The target is an IclR family transcriptional regulator from Actinomycetes.

Target sequence: MSEHGRRRRHRTVDRVVWILEAAARAPGGVTVAELARMVEAPASSVQDLVNGLVATGFLLEQHRRFRLGPAPHVLNLIAGRVVPRISQAELDELSRVAGTPVLLTVRVGLDAVYLARGGEDHIPRLVPLADQHMARPLLRTAAGRLLLAFTDEAERRGLLDELARHDPEAVAEFRSALPAIRASRISRSEGLADPEASALAIPVTEGPVVTGALALIHRRHGRSERPRLDRAAARLLAHIQERRT

Starting minibinder sequence: SLEEMKKLAKEIGKELMKEFKKLKNLDPHEFKLDMERPVIRAERKYGKSGYFSHLDFRQLLNFFISLYEKYKRGESDLDFDEALDEFLKLRFQ

Predicted starting complex, target first:
């Protein structure tokens, strides 16, 4: 039995996804001819897809060029799931309060995805990854483990079953750590994703709901960085609680 | 297995690097579209393995777009293969 047999790909759905992503990358928009070349499909087929995407608000048309529409954002509003609403100014303030750079992270499927960064002096190789919204391993990052710890229990169980197919050791380690993460609301990582880094994550909330994670990542030289990260987390948690009065 | 996934990720990265080297002198709009095509092809070829989601292929595309921007700015000390190796470690380590 193939461990991969549950995930069937549908060519039309795959094409729609790539079309939407191409439009998102092109502020001036893309044409049907460009999209047809990109997905290697007849222009008439791509025109039909684009027409449907415009009709449903996933694309916006101007002068036969198409860019990303509002529907993806509207779907999140309908779901009641709100992407963390932290402005760049707020994120920079949180970094200043913490005394360390911060990364705003959310879960997308089996991955932790960077939305934004605050402060300066980030680990240089992480800067382009944050700015490009890079996906990081869910079970091998402090932020990913925090996000999974506060995911609904039934959904978390399904995600862990899928992750176990590829990384059963990380799943076992996470299950062992889960009660401590939930109790403390802090996730820590020492060399898990990067042997040169210590990392810590705390939740970002909208009311009682965890909508994201703030990650603090520092170089591990001399193993002295954990007390610094713990103090930074304490300052952040105190600051966030004070502001929510 | 994690090791098998890492080996396939390197294989995908090398295939896409060959395409990047052919396309790197295009203007930015054309580069993004023409580089997306081989990424879509890689998703079809390697997505059946079950090790990689659509997000992995989007991140590969984003990496090559970023590499393109650095190349067009004329950044000194830019080593394409070294940059790819570093990206793969961060994404799949």
């Amino acid at each position: 039995m193939s461990e991969h047999g549950r995930r069937r790909r549908h060519r039309t759905v795959d094409r729609v996804v790539w079309i939407l992503e191409a439009a998102a990358r092109a502020p001036g928009g893309v044409t049907v001819a460009e999209l047809a070349r990109m997905v290697e499909a007849p222009a008439s087929s791509v025109q039909d897809l684009v027409n449907g995407l415009v009709a449903t608000g996933f694309l916006l048309e101007q002068h036969r060029r198409f860019r990303l529409g509002p529907a993806p954002h509207v779907l999140n509003l309908i779901a009641g799931r709100v992407v963390p609403r932290i402005s760049q100014a707020e994120l920079d303030e949180l970094s200043r309060v913490a005394g360390t750079p911060v990364l705003l992270t959310v879960r997308v499927g089996l991955d932790a995805v960077y939305l934004a960064r605050g402060g300066e002096d980030h680990i240089p190789r992480l800067v382009p990854l944050a700015d490009q919204h890079m996906a990081r391993p869910l079970l091998r990052t402090a932020a990913g483990r925090l996000l999974l710890a506060f995911t609904d229990e039934a959904e978390r169980r399904g995600l862990l079953d899928e992750l176990a197919r590829h990384d059963p050791e990380a799943v076992a380690e996470f299950r062992s750590a889960l009660p401590a993460i939930r109790a403390s609301r802090i996730s820590r990582s020492e060399g898990l994703a990067d042997p040169e880094a210590s990392a810590l994550a705390i939740p970002v909330t909208e009311g009682p709901v965890v909508t994201g994670a703030l990650a603090l990542i520092h170089r591990r030289h001399g193993r002295s960085e954990r007390p610094r990260l713990d103090r930074a987390a304490a300052r952040l948690l105190a600051h966030i609680q004070e502001r929510r009065t | 297995s994690l090791e098998e996934m890492k080996k396939l990720a390197k294989e995908i990265g090398k295939e896409l690097m060959k395409e990047f080297k052919k396309l790197k002198n295009l203007d930015p709009h054309e580069f993004k579209l023409d580089m997306e095509r081989p990424v879509i092809r890689a998703e079809r070829k390697y997505g059946k393995s079950g090790y990689f989601s659509h997000l992995d292929f989007r991140q590969l595309l984003n990496f090559f777009i970023s590499l393109y921007e650095k190349y067009k700015r004329g950044e000194s000390d830019l080593d394409f293969d070294e940059a790819l190796d570093e990206f793969l470690k961060l994404r799949f380590q």

Every structure and effect here is computed, by comparing predicted interfaces, and none is measured.

## Position 91

The binder's R91, in helix 4, forms a salt bridge with target D111 and hydrogen-bonds to the backbone of target A135. What does R91->Y do to predicted affinity?

Nothing meaningful, so we keep arginine. Tyrosine only grazes the target, but binder Q93 gains a backbone hydrogen bond to target R136, perhaps offsetting the loss.

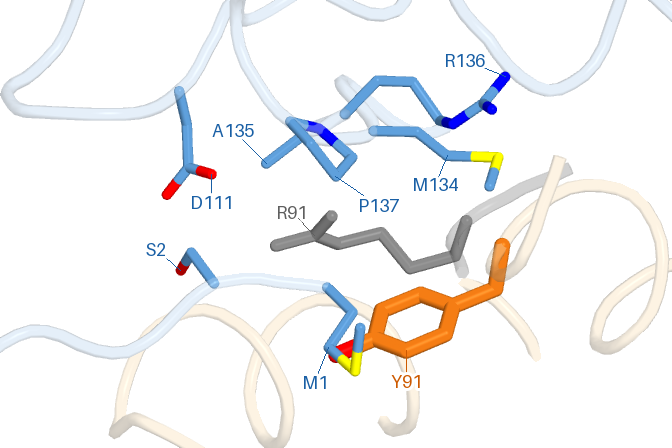
R91->Y near target D111, M134 and R136, with the old side chain gray, the new one orange and target residues blue. These views use one predicted model apiece and draw its polar contacts as dashes; a bond that most other predictions lack is treated as absent in the text.

## Position 59

Binder Q59, in helix 3, hydrogen-bonds to the target's H133 backbone and rests against M134 and A135. True or false: is Q59->S predicted to strengthen binding?

True, and this mutant becomes the working design. Serine still touches target M134 and now bonds to the A135 backbone. A shorter polar side chain may let the helix settle against this strand.

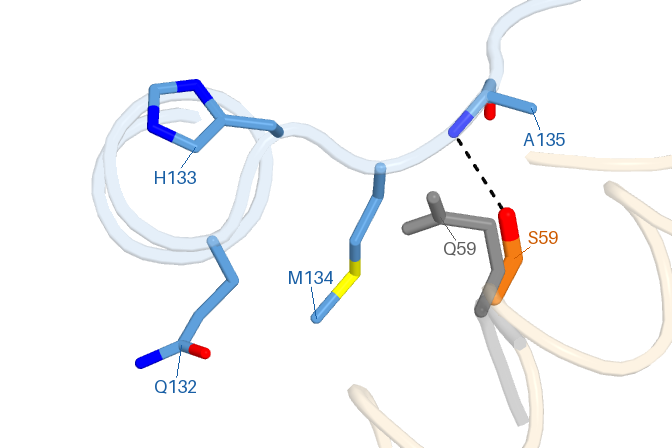
Q59->S beside target H133, M134 and A135.

## Position 59 again

Would S59->V, replacing the serine that bonds to target A135, likely compromise the binder's predicted hold?

Yes, so serine stays. Valine keeps the contact with target M134 but has no hydroxyl, and the hydrogen bond disappears. Being small is apparently not enough here.

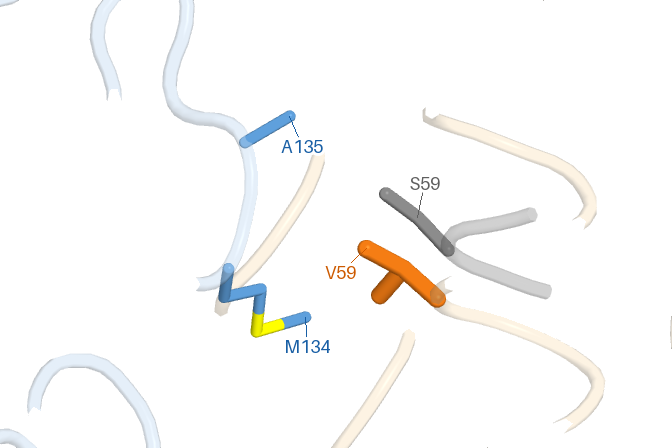
S59->V beside target M134 and A135.

## Position 58

Binder R58, in helix 3, pairs with target E21 and bonds to the target's H133 backbone. Would R58->E tighten or loosen the modelled grip?

Loosen it, and we keep arginine. Glutamate finds a salt bridge with target R25 but sits close to the negative E21. That repulsion and the lost backbone bond probably outweigh the new pairing.

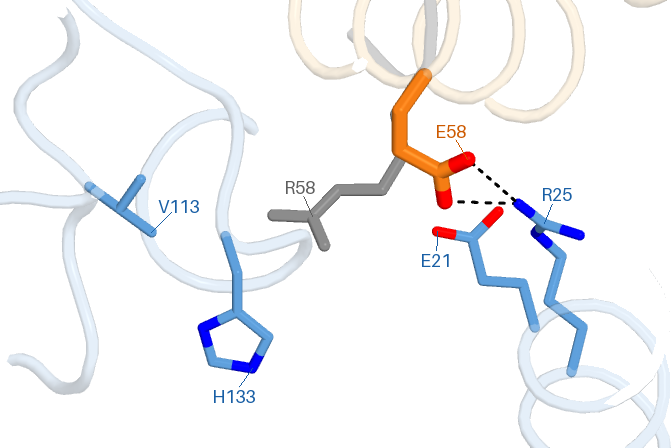
R58->E with target E21, R25 and H133.

## Positions 41, 43 and 87

In helix 2, binder R41 pairs with target E40, while binder E43 pairs with target R9 and hydrogen-bonds to W18. Binder F87, in helix 4, lies against target L129 and M134. Where does a mutant with R41->Y, E43->I and F87->L land in the predictions?

Far below the working design. None of the new residues can be placed reliably. Removing charge pairs may be costly, but we cannot separate the substitutions.

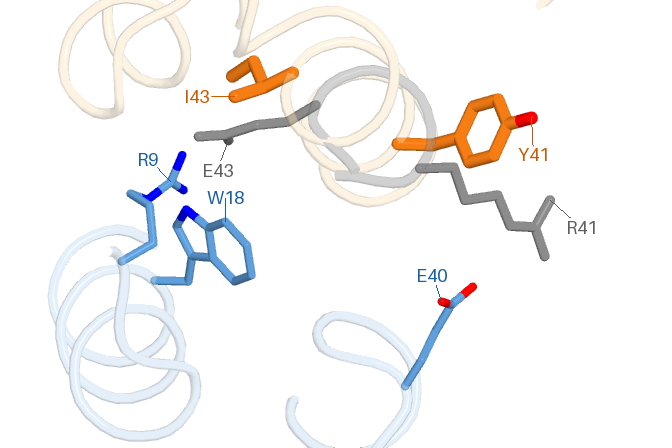
E43->I and R41->Y with target R9, W18 and E40.

## Positions 41, 51 and 55

Binder R41 pairs with target E40, the binder's loop residue Y51 touches target H166, and its L55, in helix 3, nestles against target V108 and D111. Do R41->L, Y51->R and L55->E together help or hurt predicted binding?

They hurt badly and are dropped. Leucine touches target E40 without pairing with it, arginine finds no stable partner, and glutamate brings negative charge next to target D111. Any of these could contribute.

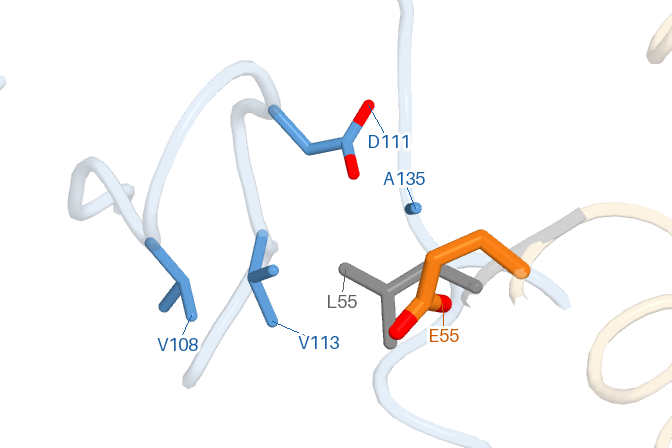
L55->E among target V108, D111 and A135.

## Position 48

Binder K48, in helix 2, makes a backbone hydrogen bond to target R6. What does K48->E do to computed affinity?

It holds steady, and lysine stays. Glutamate touches target R9 and bonds to its backbone, while binder L61 loses contact with target R25. Gains and losses may simply cancel.

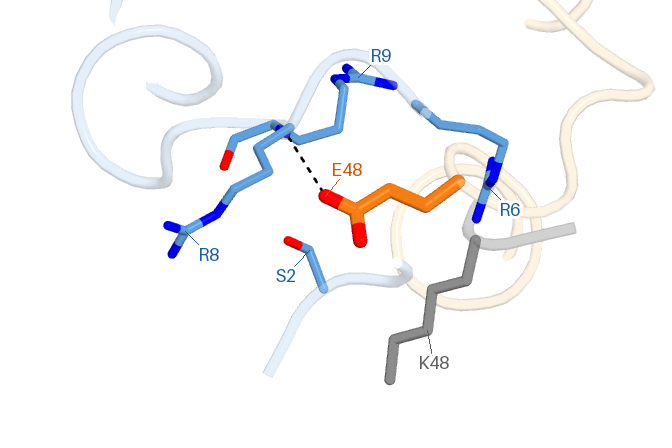
K48->E near target R6 and R9.

## Positions 40, 59 and 90

Binder I40, in helix 2, sits against target W18, M38 and V39, and binder S59 bonds to target A135. Binder L90, in helix 4, touches target R125, L129 and D194. True or false: do I40->F, S59->I and L90->E strengthen predicted binding?

False; it becomes far weaker, and we discard the mutant. The new side chains have no dependable modelled position. Crowding at 40, a lost hydroxyl at 59 and charge on a largely greasy patch at 90 are all plausible causes.

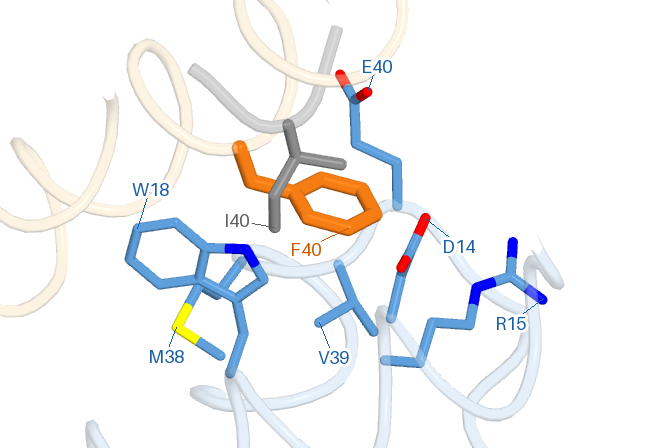
I40->F with target W18, M38 and V39.

## Position 44

Binder R44, in helix 2, touches target W18 and bonds to the V39 backbone, but lies near the target's positive R15. Would R44->M likely compromise the modelled hold?

Yes, so arginine stays. Methionine touches target R11 instead. It removes the like-charge pairing, but the lost hydrogen bond and tryptophan contact may matter more.

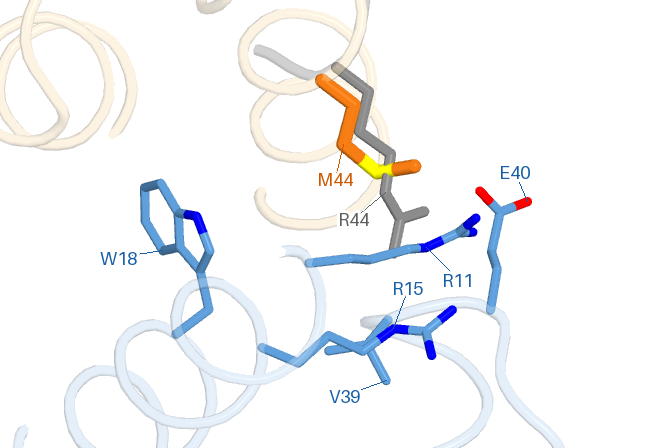
R44->M with target R11, R15, W18 and V39.

## Position 36

Binder E36, in helix 2, forms a salt bridge with target R25, touches M38 and lies near the target's negative E21. Would E36->Q tighten or loosen the predicted grip?

Tighten it, giving us a new working design. Glutamine hydrogen-bonds to target R25 and keeps the M38 contact, while binder V39 and H54 regain contact with target W18. A neutral amide probably satisfies the arginine without repelling E21.

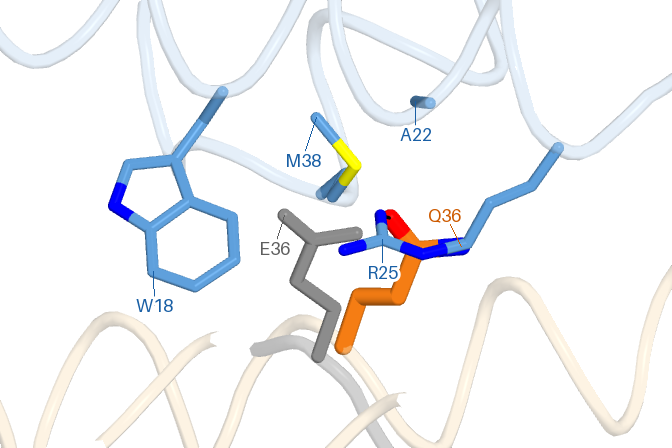
E36->Q with target W18, R25 and M38.

## Position 43

Binder E43 pairs with target R9 and hydrogen-bonds to target W18. Where does the E43->R mutant land in the predictions?

Below the working design, so glutamate stays. Arginine pairs with target D14 and leans on W18, but the original bonds go, as does binder Q36's bond to target R25. Salt bridges here do not seem interchangeable.

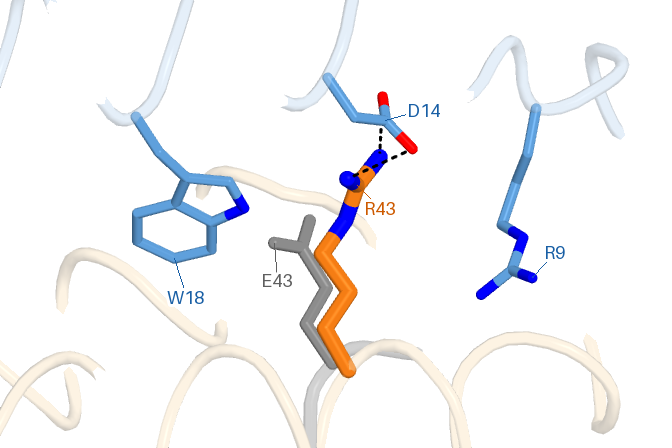
E43->R with target R9, D14 and W18.

## Position 48 again

In the current working design, binder K48 has no consistent target partner. Does K48->E help or hurt predicted binding now?

It hurts, and lysine stays. Glutamate reaches target R6 and R9, but binder H29 and E30 lose their bonds to target R65 and R37, respectively. A substitution that was harmless before Q36 arrived may now shift how helix 2 sits.

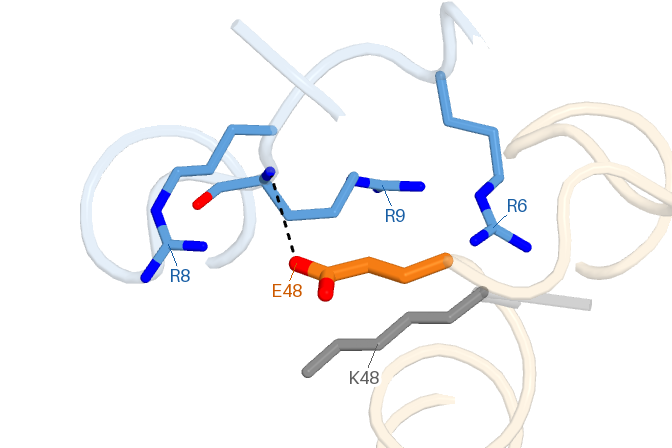
K48->E with target R6, R8 and R9.

## Position 91 again

Binder R91 now only rests against target P137. What does R91->Y do to expected affinity in this setting?

Very little, and it is not adopted. Tyrosine spreads over target A135, R136 and P137, with a backbone hydrogen bond to R136. The contacts do not explain why this brings no gain.

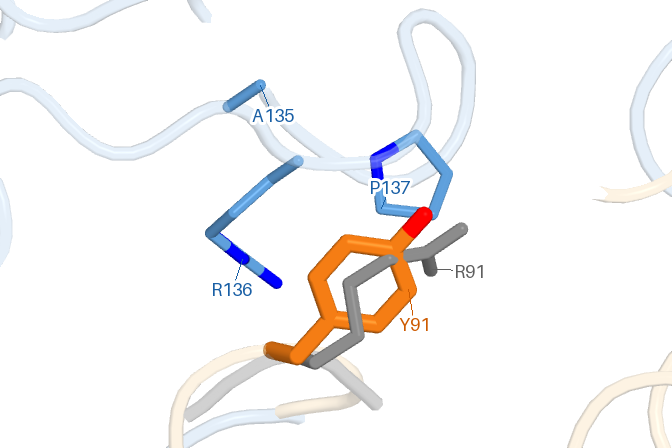
R91->Y with target A135, R136 and P137.

## Positions 44, 56 and 58

Binder R44 currently lacks a stable partner. In helix 3, binder D56 lies near the target's negative D111, and binder R58 pairs with target E21. True or false: are R44->K, D56->K and R58->I together predicted to strengthen binding?

False; it weakens, and all are dropped. Binder K44 hardly reaches the target, K56 pairs with target D111, and I58 touches target W18 and E21. Losing arginine 58 may contribute, as the R58->E mutant suggests, but it is not isolated here.

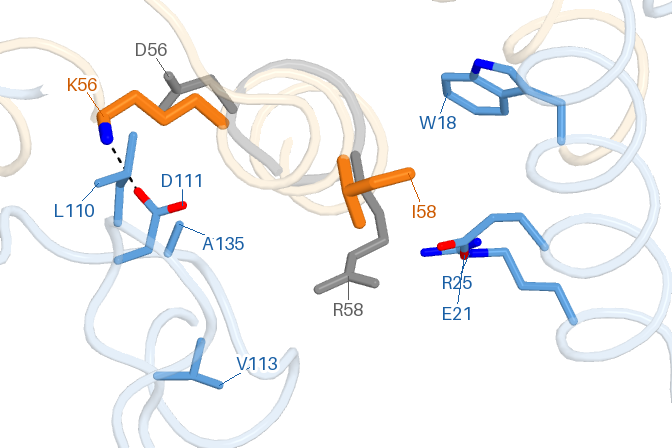
R58->I and D56->K with target W18, E21 and D111.

## Position 93

The binder's terminal Q93 rests on target P195. Would Q93->R likely compromise the computed hold?

Unlikely; it stays about the same, and we keep glutamine. Arginine retains that contact and adds a backbone hydrogen bond to target R136. Its charge finds no partner, which may explain the indifference.

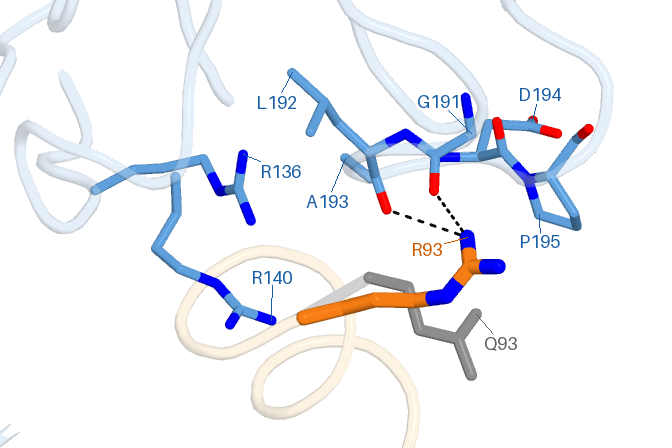
Q93->R near target R136 and P195.

## Positions 56, 91 and 93

Binder D56 lies near the like-charged target D111, while binder R91 and Q93 touch target P137 and P195, respectively. Would D56->F, R91->Y and Q93->I tighten or loosen the predicted grip?

Tighten it, and all three enter the working design. Phenylalanine has no lasting target contact, tyrosine covers target A135 through P137, and isoleucine meets target L126 and D194. Relieved repulsion and extra nonpolar packing could both help. R91->Y alone changed little, so the others probably matter, though we cannot divide the credit.

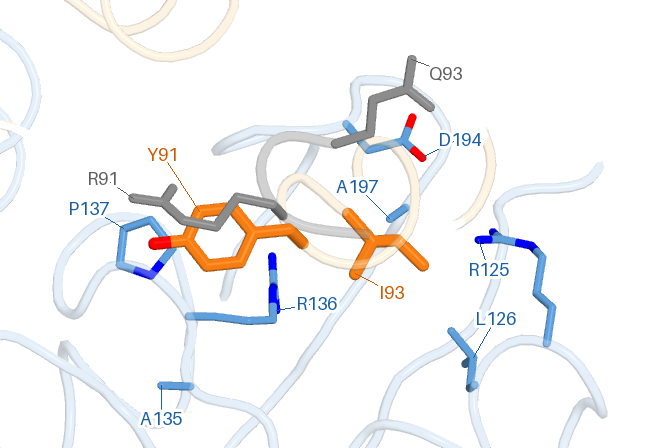
Q93->I and R91->Y with target L126, R136, P137 and D194.

## Positions 33, 55 and 63

Binder L33, in helix 2, touches target E34. In helix 3, binder L55 fits against target V108, D111 and A135, and binder F63 against target P128. Where does a mutant with L33->Y, L55->E and F63->M land in the predictions?

Below the working design, so we set it aside. Tyrosine adds a hydrogen bond to target R37, but glutamate loses target A135 and methionine only brushes target Q132. Poorer packing by helix 3 is a plausible cause, though L55->E is again tested only in company.

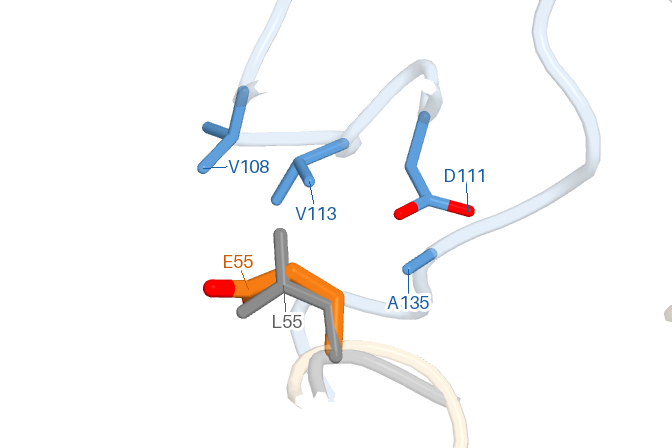
L55->E with target V108, D111 and A135.

## Positions 36, 58 and 90

Binder Q36 bonds to target R25, and binder R58 touches target E21 and bonds to the H133 backbone. Binder L90 sits among target L126, P128, L129 and M134, with a backbone bond to R136. Do Q36->E, R58->F and L90->M help or hurt predicted binding?

They hurt and are not kept. Glutamate restores the salt bridge to target R25, phenylalanine loses the H133 bond, and methionine trades target L126 and R136 for R125. Earlier mutants favor glutamine over glutamate at 36, but the blame may be shared.

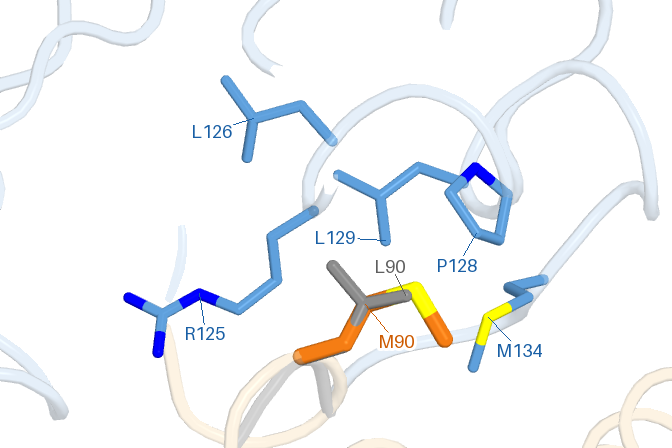
L90->M with target R125, L126, P128, L129 and M134.

## The resulting design

The best design carries E36->Q, D56->F, Q59->S, R91->Y and Q93->I, and its predicted interface is confident and far better than the starting one.

Final sequence: SLEEMKKLAKEIGKELMKEFKKLKNLDPHEFKLDMQRPVIRAERKYGKSGYFSHLFFRSLLNFFISLYEKYKRGESDLDFDEALDEFLKLYFI

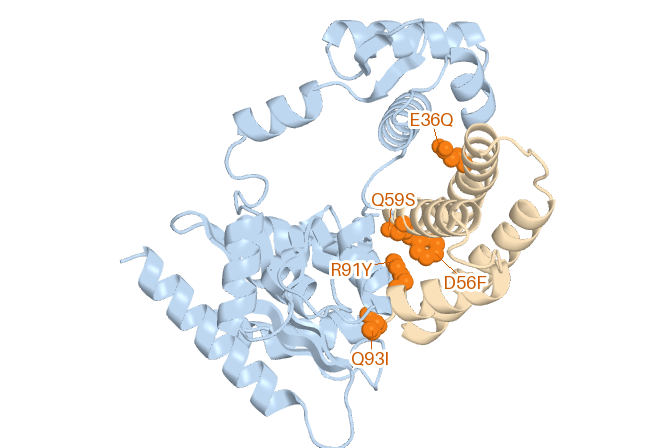
The whole final complex, with the target pale blue, the binder pale orange and the changed side chains as orange spheres.

What, then, does this target want? Along binder helix 2, the predictions favor neutral, polar glutamine at 36 facing target R25, glutamate at 43 for target R9 and W18, and arginine over methionine at 44. Along helix 3, they favor arginine at 58, by target E21 and H133, and a small hydrogen-bonding serine at 59 for the target's A135 backbone.

Evidence from combined substitutions is less certain. It supports keeping binder R41 opposite target E40, and nonpolar side chains at binder 40, 55 and 90, which cover the target's W18, V108 and L129 patches. It also favors the combination of F56, Y91 and I93 in the binder.

The predictions argue against acidic side chains near target E21 and, more tentatively, D111, against valine at binder 59, and against reversing the charge at binder 43 or 58 to gain a different salt bridge.